Engineer: The target is a PqqD family protein from the FCB group: MKPKSNLRLRKIGRQYMIVNTRQENVDLSDVFTLNETAAGLWQQMIQGTTAPEELADWLCEIYEVDRETALQDVKKQLAQWKAYGLID

The starting binder is a nanobody: EVQLVESGGGLVQAGGSLRLFCAASGFRVRFFDMAWLRQAPGKRREWVATIYSDGSTNYADSVKDRFTISRDNAKNTVSLQMNSLKPEDTAIYFCARLAMFRRSIYYPEYDYWGQGTQVTVSS

In silico complex, binder last:
């Protein structure tokens, strides 16, 4: 499970957008955005950390989320990203 | 487990003031974007105000200059000060955490909701 290789994050203001490096035109109504916490998860996965429990541990350490909440947020986020075809 | 618990609702006369509180558990409000929404009887839920993790705020036009969203990072709460209340402000008010991931920059999404607190503004 990992982010698709043609996808990159671009920071826009306080948010991050997922951009497709092979796409010339972007329909703003279909642009995916991440807050800073979700962008951090994406970067951890880029760096090879993809187990939900390890991602949850990272969230706990960096953003002071309790462990149960962190695991719930990670599992939900991974399911969404998979459903939208953003991760393999 | 995430919980958002609203309080401070009640009955108030038009022109009056009320302060709502949202107590969060399971995460720190300082790291997330938080919002108040409201739903009047028979109406769709409408956005009222957002406080972003960087401390900046945004308001619906209908409440601008009357309502103030704020947070207390030490108490892990978000509040909504409502002044110059009107009968049309009557609604159930909900605290919500904005989703970490959204399909569009135009459509805010929320991943956790409180159960709401009733505000009734009498004429």
């Amino acid at each position: 499970m990992k982010p698709k290789s043609n996808l990159r994050l671009r920071k826009i203001g306080r948010q991050y957008m997922i951009v497709n490096t092979r796409q010339e035109n972007v329909d703003l109504s279909d642009v995916f955005t991440l807050n800073e916490t979700a962008a951090g998860l994406w970067q951890q996965m880029i760096q090879g950390t993809t187990a939900p429990e390890e991602l949850a541990d990272w969230l706990c350490e960096i953003y002071e989320v309790d462990r149960e909440t962190a695991l719930q947020d990670v599992k939900k986020q991974l399911a969404q990203w998979k459903a939208y075809g953003l991760i393999d | 487990e995430v919980q958002l618990v609203e309080s401070g609702g009640g009955l108030v006369q038009a022109g009056g003031s009320l302060r709502l509180f949202c107590a969060a558990s399971g995460f720190r409000v300082r790291f997330f974007d938080m919002a108040w929404l409201r739903q009047a009887p028979g109406k769709r839920r409408e956005w009222v105000a957002t406080i972003y993790s960087d401390g900046s705020t945004n308001y619906a036009d209908s409440v601008k200059d009357r309502f103030t969203i704020s947070r207390d990072n030490a108490k892990n709460t978000v509040s909504l000060q409502m002044n110059s209340l009107k009968p049309e402000d009557t609604a159930i008010y909900f605290c919500a955490r904005l989703a970490m991931f959204r399909r569009s920059i135009y459509y805010p999404e929320y991943d956790y909701w409180g159960q709401g607190t009733q505000v009734t503004v009498s004429s």

How does it sit?

Analyst: All structures and outcomes here are computed predictions, not measurements. Numbering is sequential along each chain, not by an antibody scheme. CDR3 makes backbone hydrogen bonds to target Val31, Thr33 and Asn35, and sets its Phe101 in a largely hydrophobic pocket. CDR1 lies against target Tyr63, Glu64 and Val65, while CDR2 gathers around target Arg14. This design is the reference until a mutant improves on it.

Engineer: Binder Asp33 grazes target Gln15, Tyr52 rests on target Arg14, and Arg102 hydrogen-bonds to target Thr33. If we make D33Q, Y52D and R102H, do we lose predicted affinity?

Analyst: Yes, it falls sharply in the prediction. No reliable pose emerges, so contacts cannot tell us which mutation is responsible.

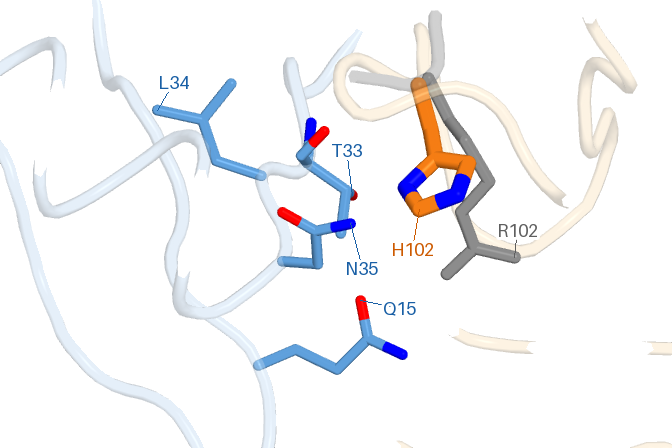
R102H near target Thr33 and Asn35, with the old side chain gray, the new one orange and target residues blue. The close-ups each come from a single predicted structure, whose polar contacts are dashed; the text counts only contacts that most of the models share.

Engineer: Binder Phe31 touches target Tyr63 and Glu64, and Phe101 sits among target Phe32, Leu34, Gln77, Gln80, Trp81, Tyr84 and Leu86. True or false: F31M with F101Y strengthens modelled binding.

Analyst: False; predicted binding weakens. Met31 reaches target Thr37 and Leu59. Tyr101 hydrogen-bonds to target Tyr84 but loses Gln77, Trp81 and Leu86. Its hydroxyl may suit the greasy pocket poorly, though neither mutation is isolated.

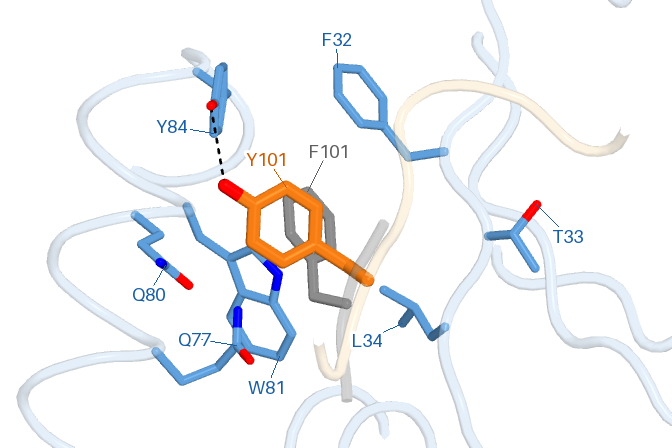
F101Y among target Phe32, Trp81 and Tyr84.

Engineer: Binder Ser104 pairs backbones with target Val31. What is the net effect of S104D?

Analyst: Essentially none on predicted binding, so the reference stays. Asp104 only brushes target Val31, and the contacts don't explain why losing the hydrogen bond costs so little.

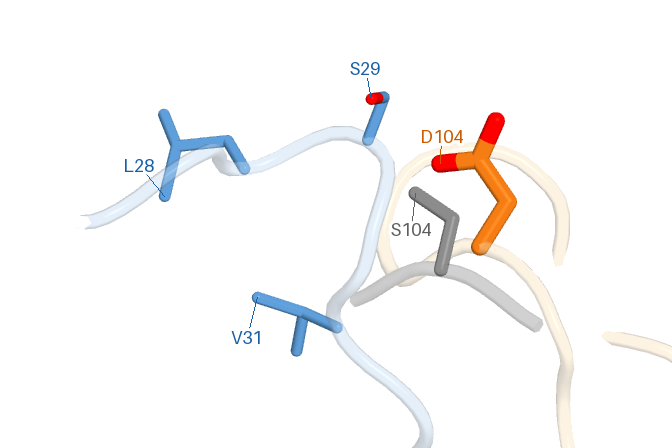
S104D beside target Ser29 and Val31.

Engineer: Binder Arg102 hydrogen-bonds to target Thr33, which Ile105 also touches. Would R102T with I105R count as affinity-maturing?

Analyst: Yes, predicted affinity improves, and this becomes the reference. Thr102 keeps the backbone bond to target Thr33, while Arg105 finds no lasting partner. The contacts leave the gain unexplained.

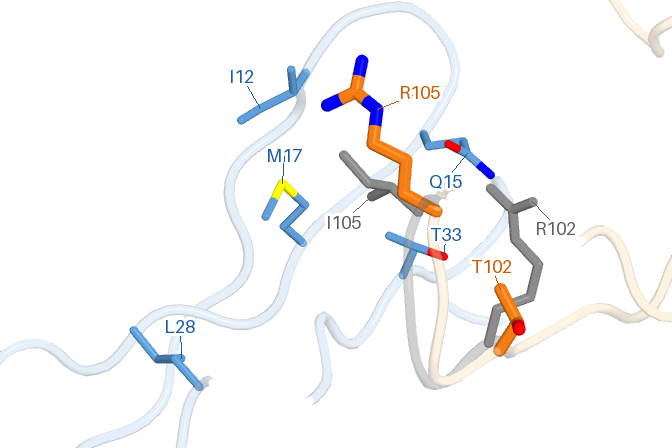
R102T and I105R with target Met17, Leu28 and Thr33.

Engineer: Binder Arg28 leans on target Glu64, while Arg30 and Tyr107 have no stable contact. Does the R28T, R30I, Y107D mutant lose or gain predicted affinity?

Analyst: It is predicted to gain greatly, and becomes the reference. The pose shifts. Thr28 hydrogen-bonds to target Asp73, Ile30 lies against target Tyr63 and Val65, and Asp107 bonds to target Tyr84. Binder Phe31 gains backbone bonds to target Asn35 and Thr37. Replacing two long, charged side chains may let CDR1 settle closer, but the credit belongs to the set.

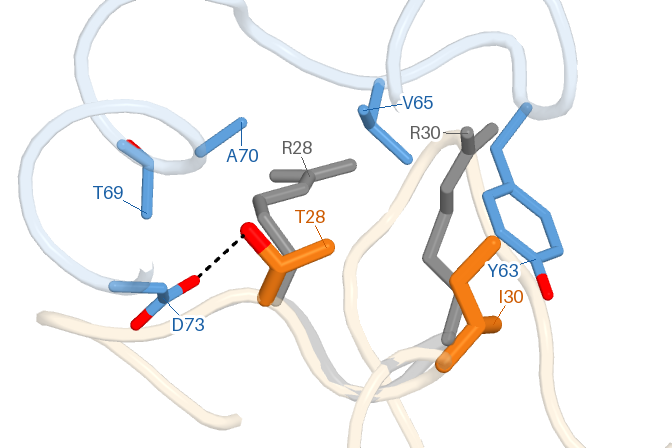
R28T and R30I near target Tyr63, Val65 and Asp73, with the old binder laid onto the new pose.

Engineer: Binder Phe27 and Phe32 both skim target Asp73, and Tyr52 meets target Arg14. What do F27N, F32K and Y52K do?

Analyst: They lower predicted affinity steeply. Asn27 remains peripheral, and Lys32 forms a salt bridge with target Asp73, but binder Thr28 loses its bonds there. Lys52 hardly reaches target Arg14, a like charge. The new bridge probably cannot repay those losses.

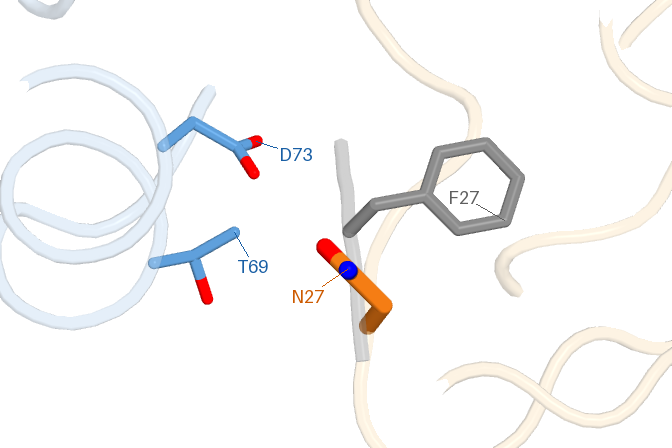
F27N beside target Thr69 and Asp73.

Engineer: Binder Phe31 now nestles among target Thr37, Leu59, Tyr63, Val65, Ala70 and Asp73. Binder Ser53 grazes target Glu36, and Phe101 fills its own pocket. If we make F31Y, S53D and F101R, do we lose predicted affinity?

Analyst: Yes, the computed loss is large, and no dependable pose remains. Burying arginine in a hydrophobic pocket is a plausible cause, though either other mutation could contribute.

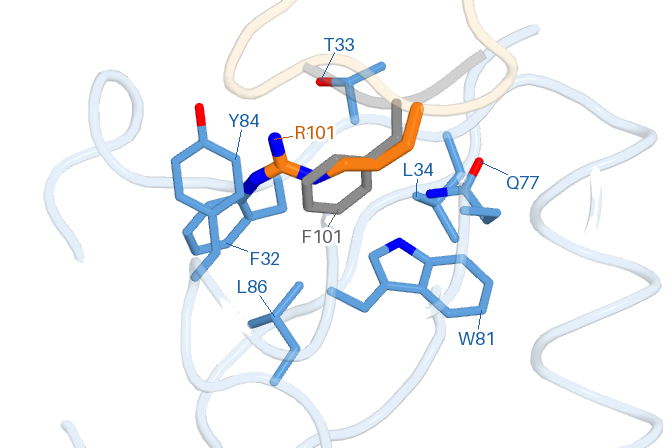
F101R among target Phe32, Leu34 and Trp81.

Engineer: Binder Ile30 touches target Tyr63 and Val65, Phe101 reaches target Trp81, and Thr102 bonds to target Thr33. True or false: I30R, F101W and T102S together strengthen modelled binding.

Analyst: False; predicted binding gets weaker. Arg30 hydrogen-bonds to target Tyr63, and Trp101 to target Gln80 while losing Gln77. Ser102 keeps only the backbone bond. Tryptophan may be too bulky, but its effect is not separable here.

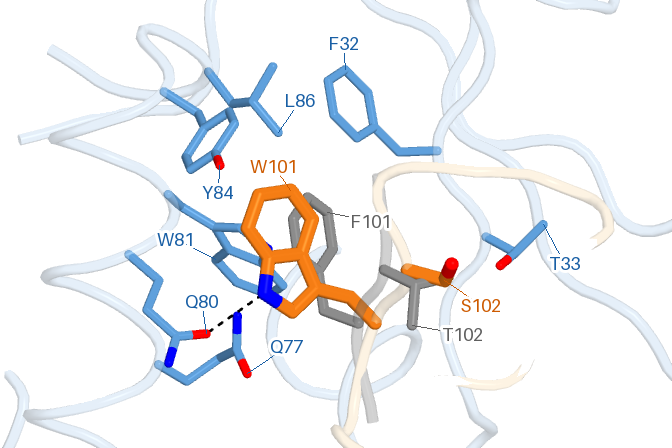
F101W and T102S with target Thr33, Gln80 and Trp81.

Engineer: Binder Thr102 holds target Thr33 by backbone and side chain. What is the net effect of reverting it with T102R?

Analyst: No net effect is predicted, and Thr102 stays. Arg102 retains the backbone bond, probably the part that matters. That hints that I105R drove the earlier gain, although the pose has since changed.

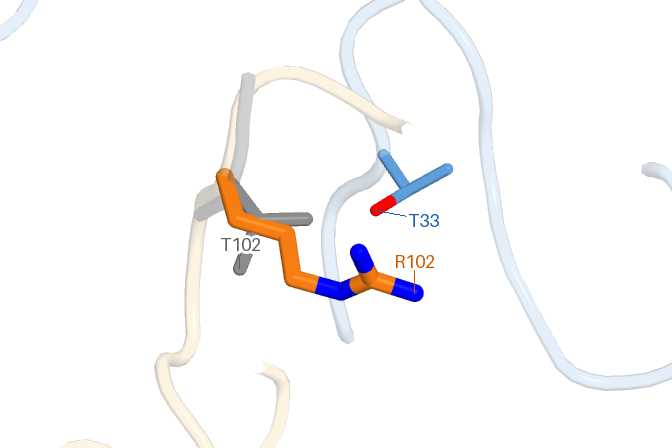
T102R beside target Thr33.

Engineer: Binder Phe32 skims target Asn35 and Asp73, Asp54 makes a salt bridge with target Arg14, and Met100 contacts target Ala38 and Gln77. Would F32Q, D54R and M100Y mature predicted affinity?

Analyst: No, they erode it severely in the model. Arg54 pairs with target Glu36 instead, Gln32 leaves target Asp73, and Tyr100 lies on target Asn35, away from Ala38 and Gln77. A rigid ring may not fit where flexible methionine does, though the blame could be shared.

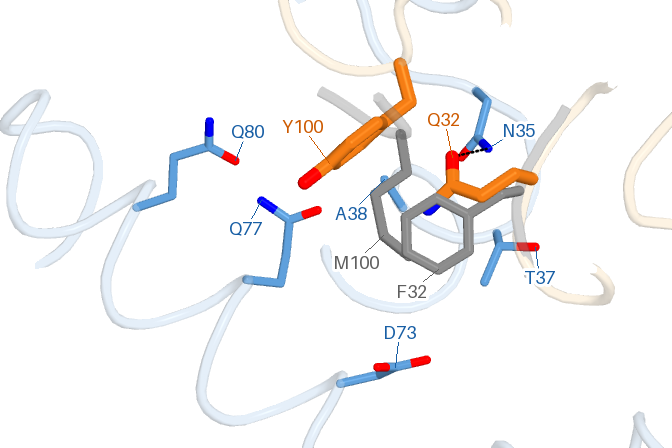
M100Y and F32Q near target Asn35, Ala38 and Gln77.

Engineer: With binder Ile30 on target Tyr63 and Val65, and Phe32 near target Asp73, does the I30M, F32D mutant lose or gain?

Analyst: It loses a great deal of predicted affinity. Met30 trades target Val65 for Glu64, and Asp32 only brushes target Asn35. Binder Thr28 loses its backbone bond to target Asp73, so repulsion between the aspartates may be displacing CDR1.

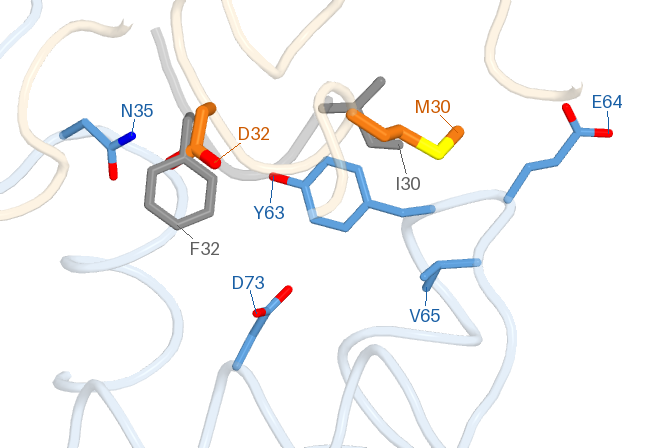
I30M and F32D with target Tyr63, Val65 and Asp73.

Engineer: Binder Leu98, in CDR3, has no persistent target contact. What does L98G do?

Analyst: It raises predicted affinity and joins the reference. Gly98 makes no contact either, but binder Phe32 now rests on target Asp73, Ser53 bonds to target Asn35, and Arg103 presses against target Asp30. Binder Asp107 loses its bond to target Tyr84. Removing bulk or freeing the backbone probably helps the surrounding loops seat.

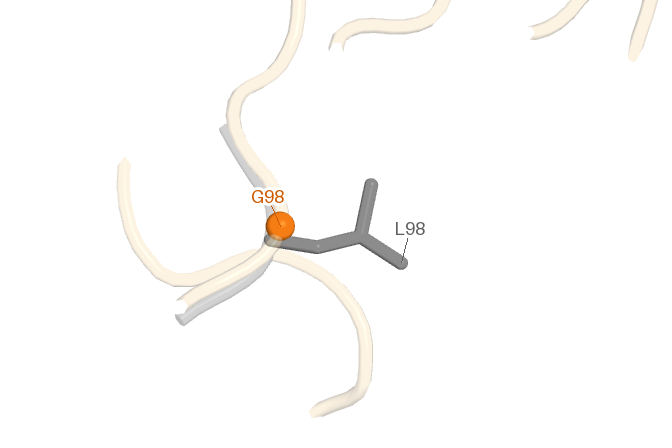
L98G, with no target residue close enough to draw.

Engineer: Binder Phe31 occupies the pocket lined by target Leu59, Tyr63, Val65 and Ala70. If we make F31M alone, do we lose predicted affinity?

Analyst: Yes, computed affinity falls. Met31 keeps the backbone bonds but misses target Ala70, and binder Thr28 loses its bonds to target Asp73. The flat ring seems to fill the pocket better and brace the loop.

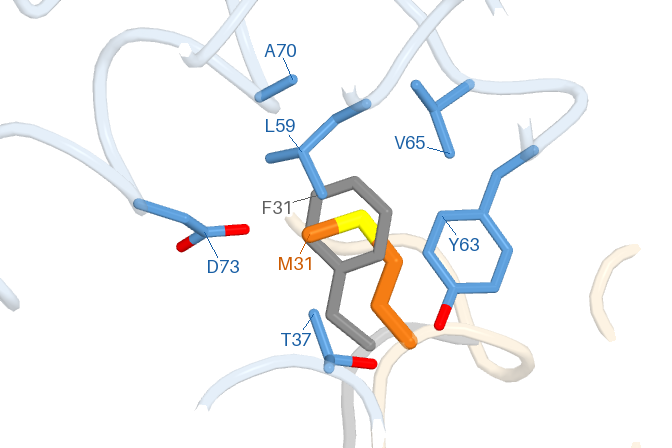
F31M among target Leu59, Tyr63 and Ala70.

Engineer: Binder Tyr52 lies against target Arg14. True or false: Y52V strengthens modelled binding.

Analyst: False; binding is predicted to weaken. Val52 falls short of the target, and binder Ser56 loses its hydrogen bond to target Arg14. An aromatic face suits arginine's flat, charged tip and may hold it in place for its other partners.

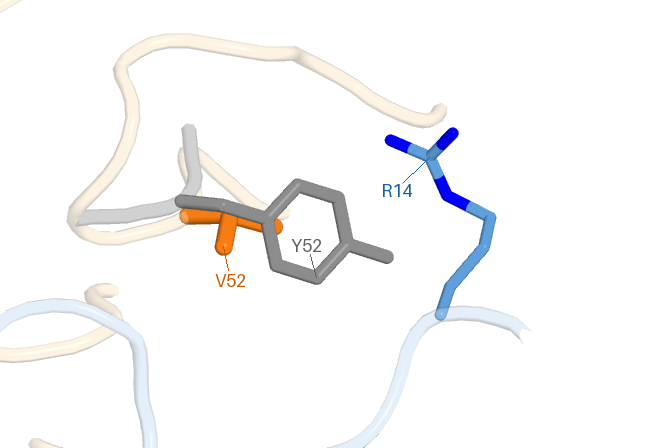
Y52V beside target Arg14.

Engineer: Binder Phe31 reaches target Val65 and Ala70, while Asp33 grazes target Asn35. What is the net effect of F31L with D33G?

Analyst: A net loss in predicted binding. Gly33 still grazes target Asn35, but Leu31 misses both target Val65 and Ala70. Underfilling would agree with the methionine result, though glycine could also loosen the loop.

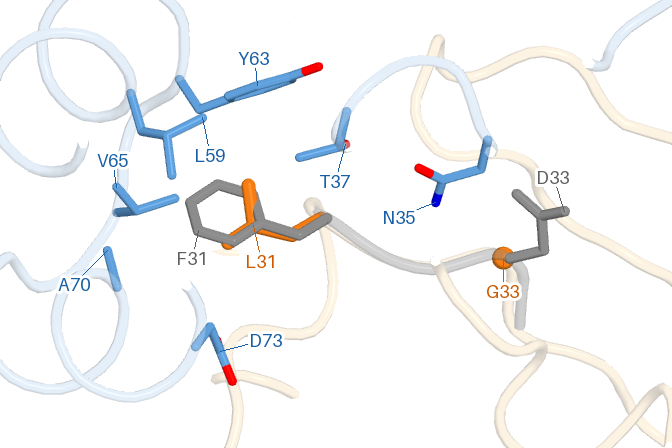
F31L and D33G with target Asn35, Val65 and Ala70.

Engineer: Binder Asp54 now sits against the like-charged target Glu36, Phe101 is in the pocket by target Trp81, and Thr102 bonds to target Thr33. Would D54K, F101I and T102W mature predicted affinity?

Analyst: No, computed affinity declines. Lys54 touches target Glu36 without a salt bridge, and Trp102 keeps the backbone bond. Ile101 loses target Gln77, Gln80 and Leu86, so a partly empty pocket may outweigh any relief of repulsion.

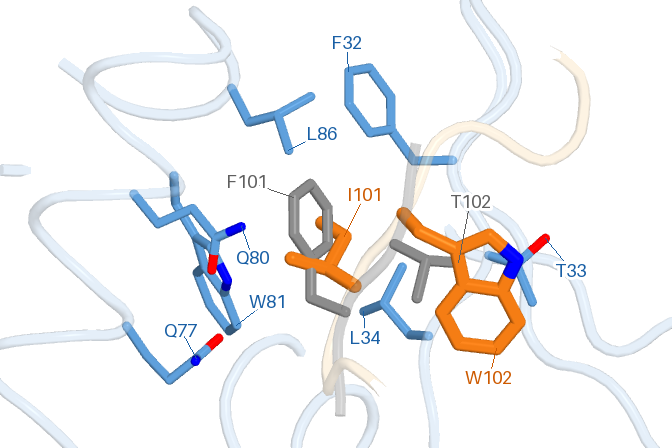
F101I and T102W near target Thr33, Trp81 and Leu86.

Engineer: Binder Phe32 rests on target Asp73, Asp33 skims target Asn35, and Tyr52 contacts target Arg14. Does the F32W, D33N, Y52A mutant lose or gain?

Analyst: It loses predicted affinity. Trp32 adds a hydrogen bond to target Asp73 and Asn33 changes little, but Ala52 cannot reach target Arg14. Given Y52V, the missing ring is a likely cause.

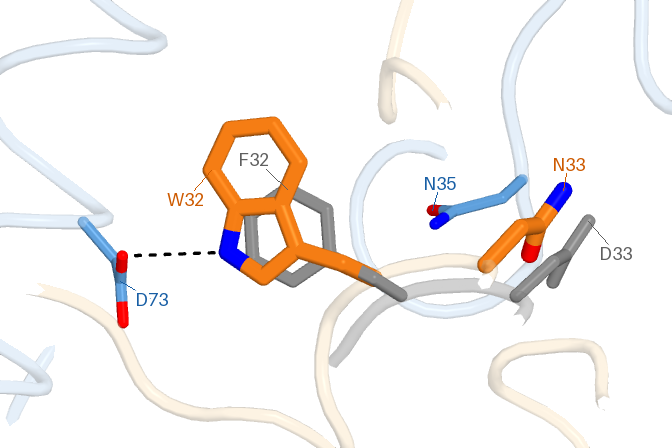
F32W and D33N beside target Asn35 and Asp73.

Engineer: Binder Ser53 hydrogen-bonds to target Asn35 and the Glu36 backbone, Met100 touches target Ala38 and Gln77, and Arg103 forms a salt bridge with target Asp30. What do S53L, M100H and R103F do?

Analyst: They lower predicted affinity drastically, and the binder cannot be placed with confidence. Leucine lacks the hydroxyl and phenylalanine the charge, so several interactions probably fail together.

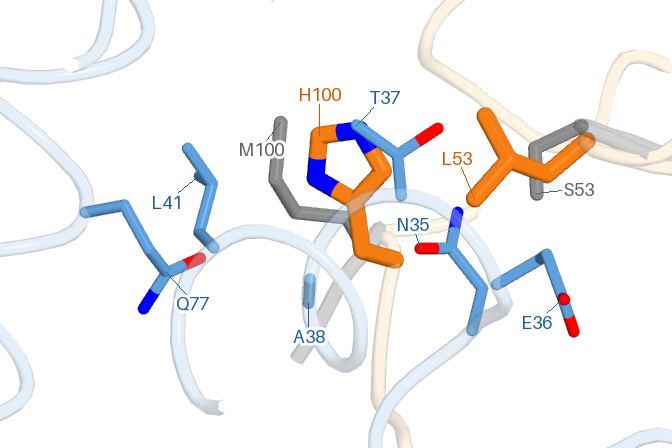
M100H and S53L near target Asn35, Glu36 and Ala38, with the mutant laid onto the earlier design's pose.

Engineer: Binder Phe31 sits against target Leu59, Ala70 and their neighbors. If we make F31Y alone, do we lose predicted affinity?

Analyst: Yes, the modelled drop is large. Tyr31 hydrogen-bonds to target Asp73 but loses Ala70, and binder Thr28, Ile30 and Phe32 each give up a contact. Accommodating the hydroxyl appears to unseat CDR1.

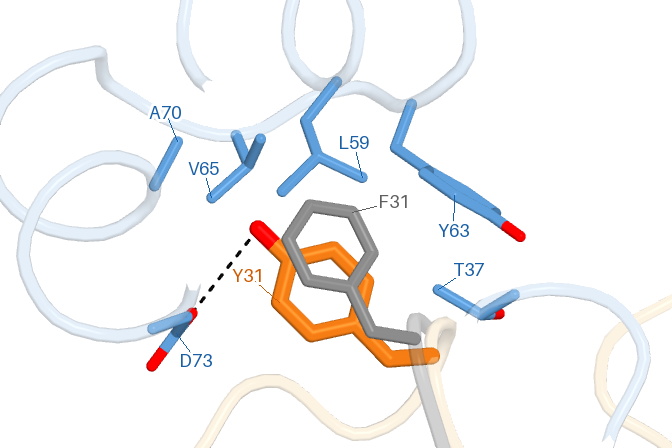
F31Y among target Leu59, Ala70 and Asp73.

Engineer: Which design comes out best overall?

Analyst: The one carrying R28T, R30I, L98G, R102T, I105R and Y107D. It has a confident modelled interface and is predicted to bind far better than the start: EVQLVESGGGLVQAGGSLRLFCAASGFTVIFFDMAWLRQAPGKRREWVATIYSDGSTNYADSVKDRFTISRDNAKNTVSLQMNSLKPEDTAIYFCARGAMFTRSRYDPEYDYWGQGTQVTVSS

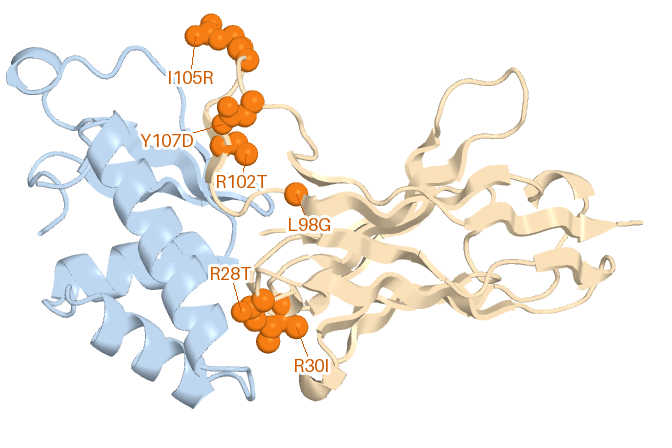
The final complex, target pale blue and binder pale orange, with side chains that differ from the start as orange spheres.

Engineer: What does this target want from a binder?

Analyst: The predictions favor phenylalanine at binder positions 31 and 101, each filling a largely hydrophobic pocket. The evidence is firmest at 31, since 101 only changes alongside other mutations. They also favor an aromatic Tyr52 against target Arg14, and glycine at 98, apparently to let the loops settle.

With less certainty, they favor small hydrogen-bonding side chains at binder 28 and 53, hydrophobic Ile30 and Phe32, flexible Met100, and a positive Arg103 facing target Asp30. CDR3 should keep its backbone pairing with target Val31, Thr33 and Asn35, with either threonine or arginine at binder 102.

They argue against shrinking either pocket phenylalanine or making it polar, against charge at binder 32, and against adding a hydrogen bond or salt bridge at the expense of the surrounding fit.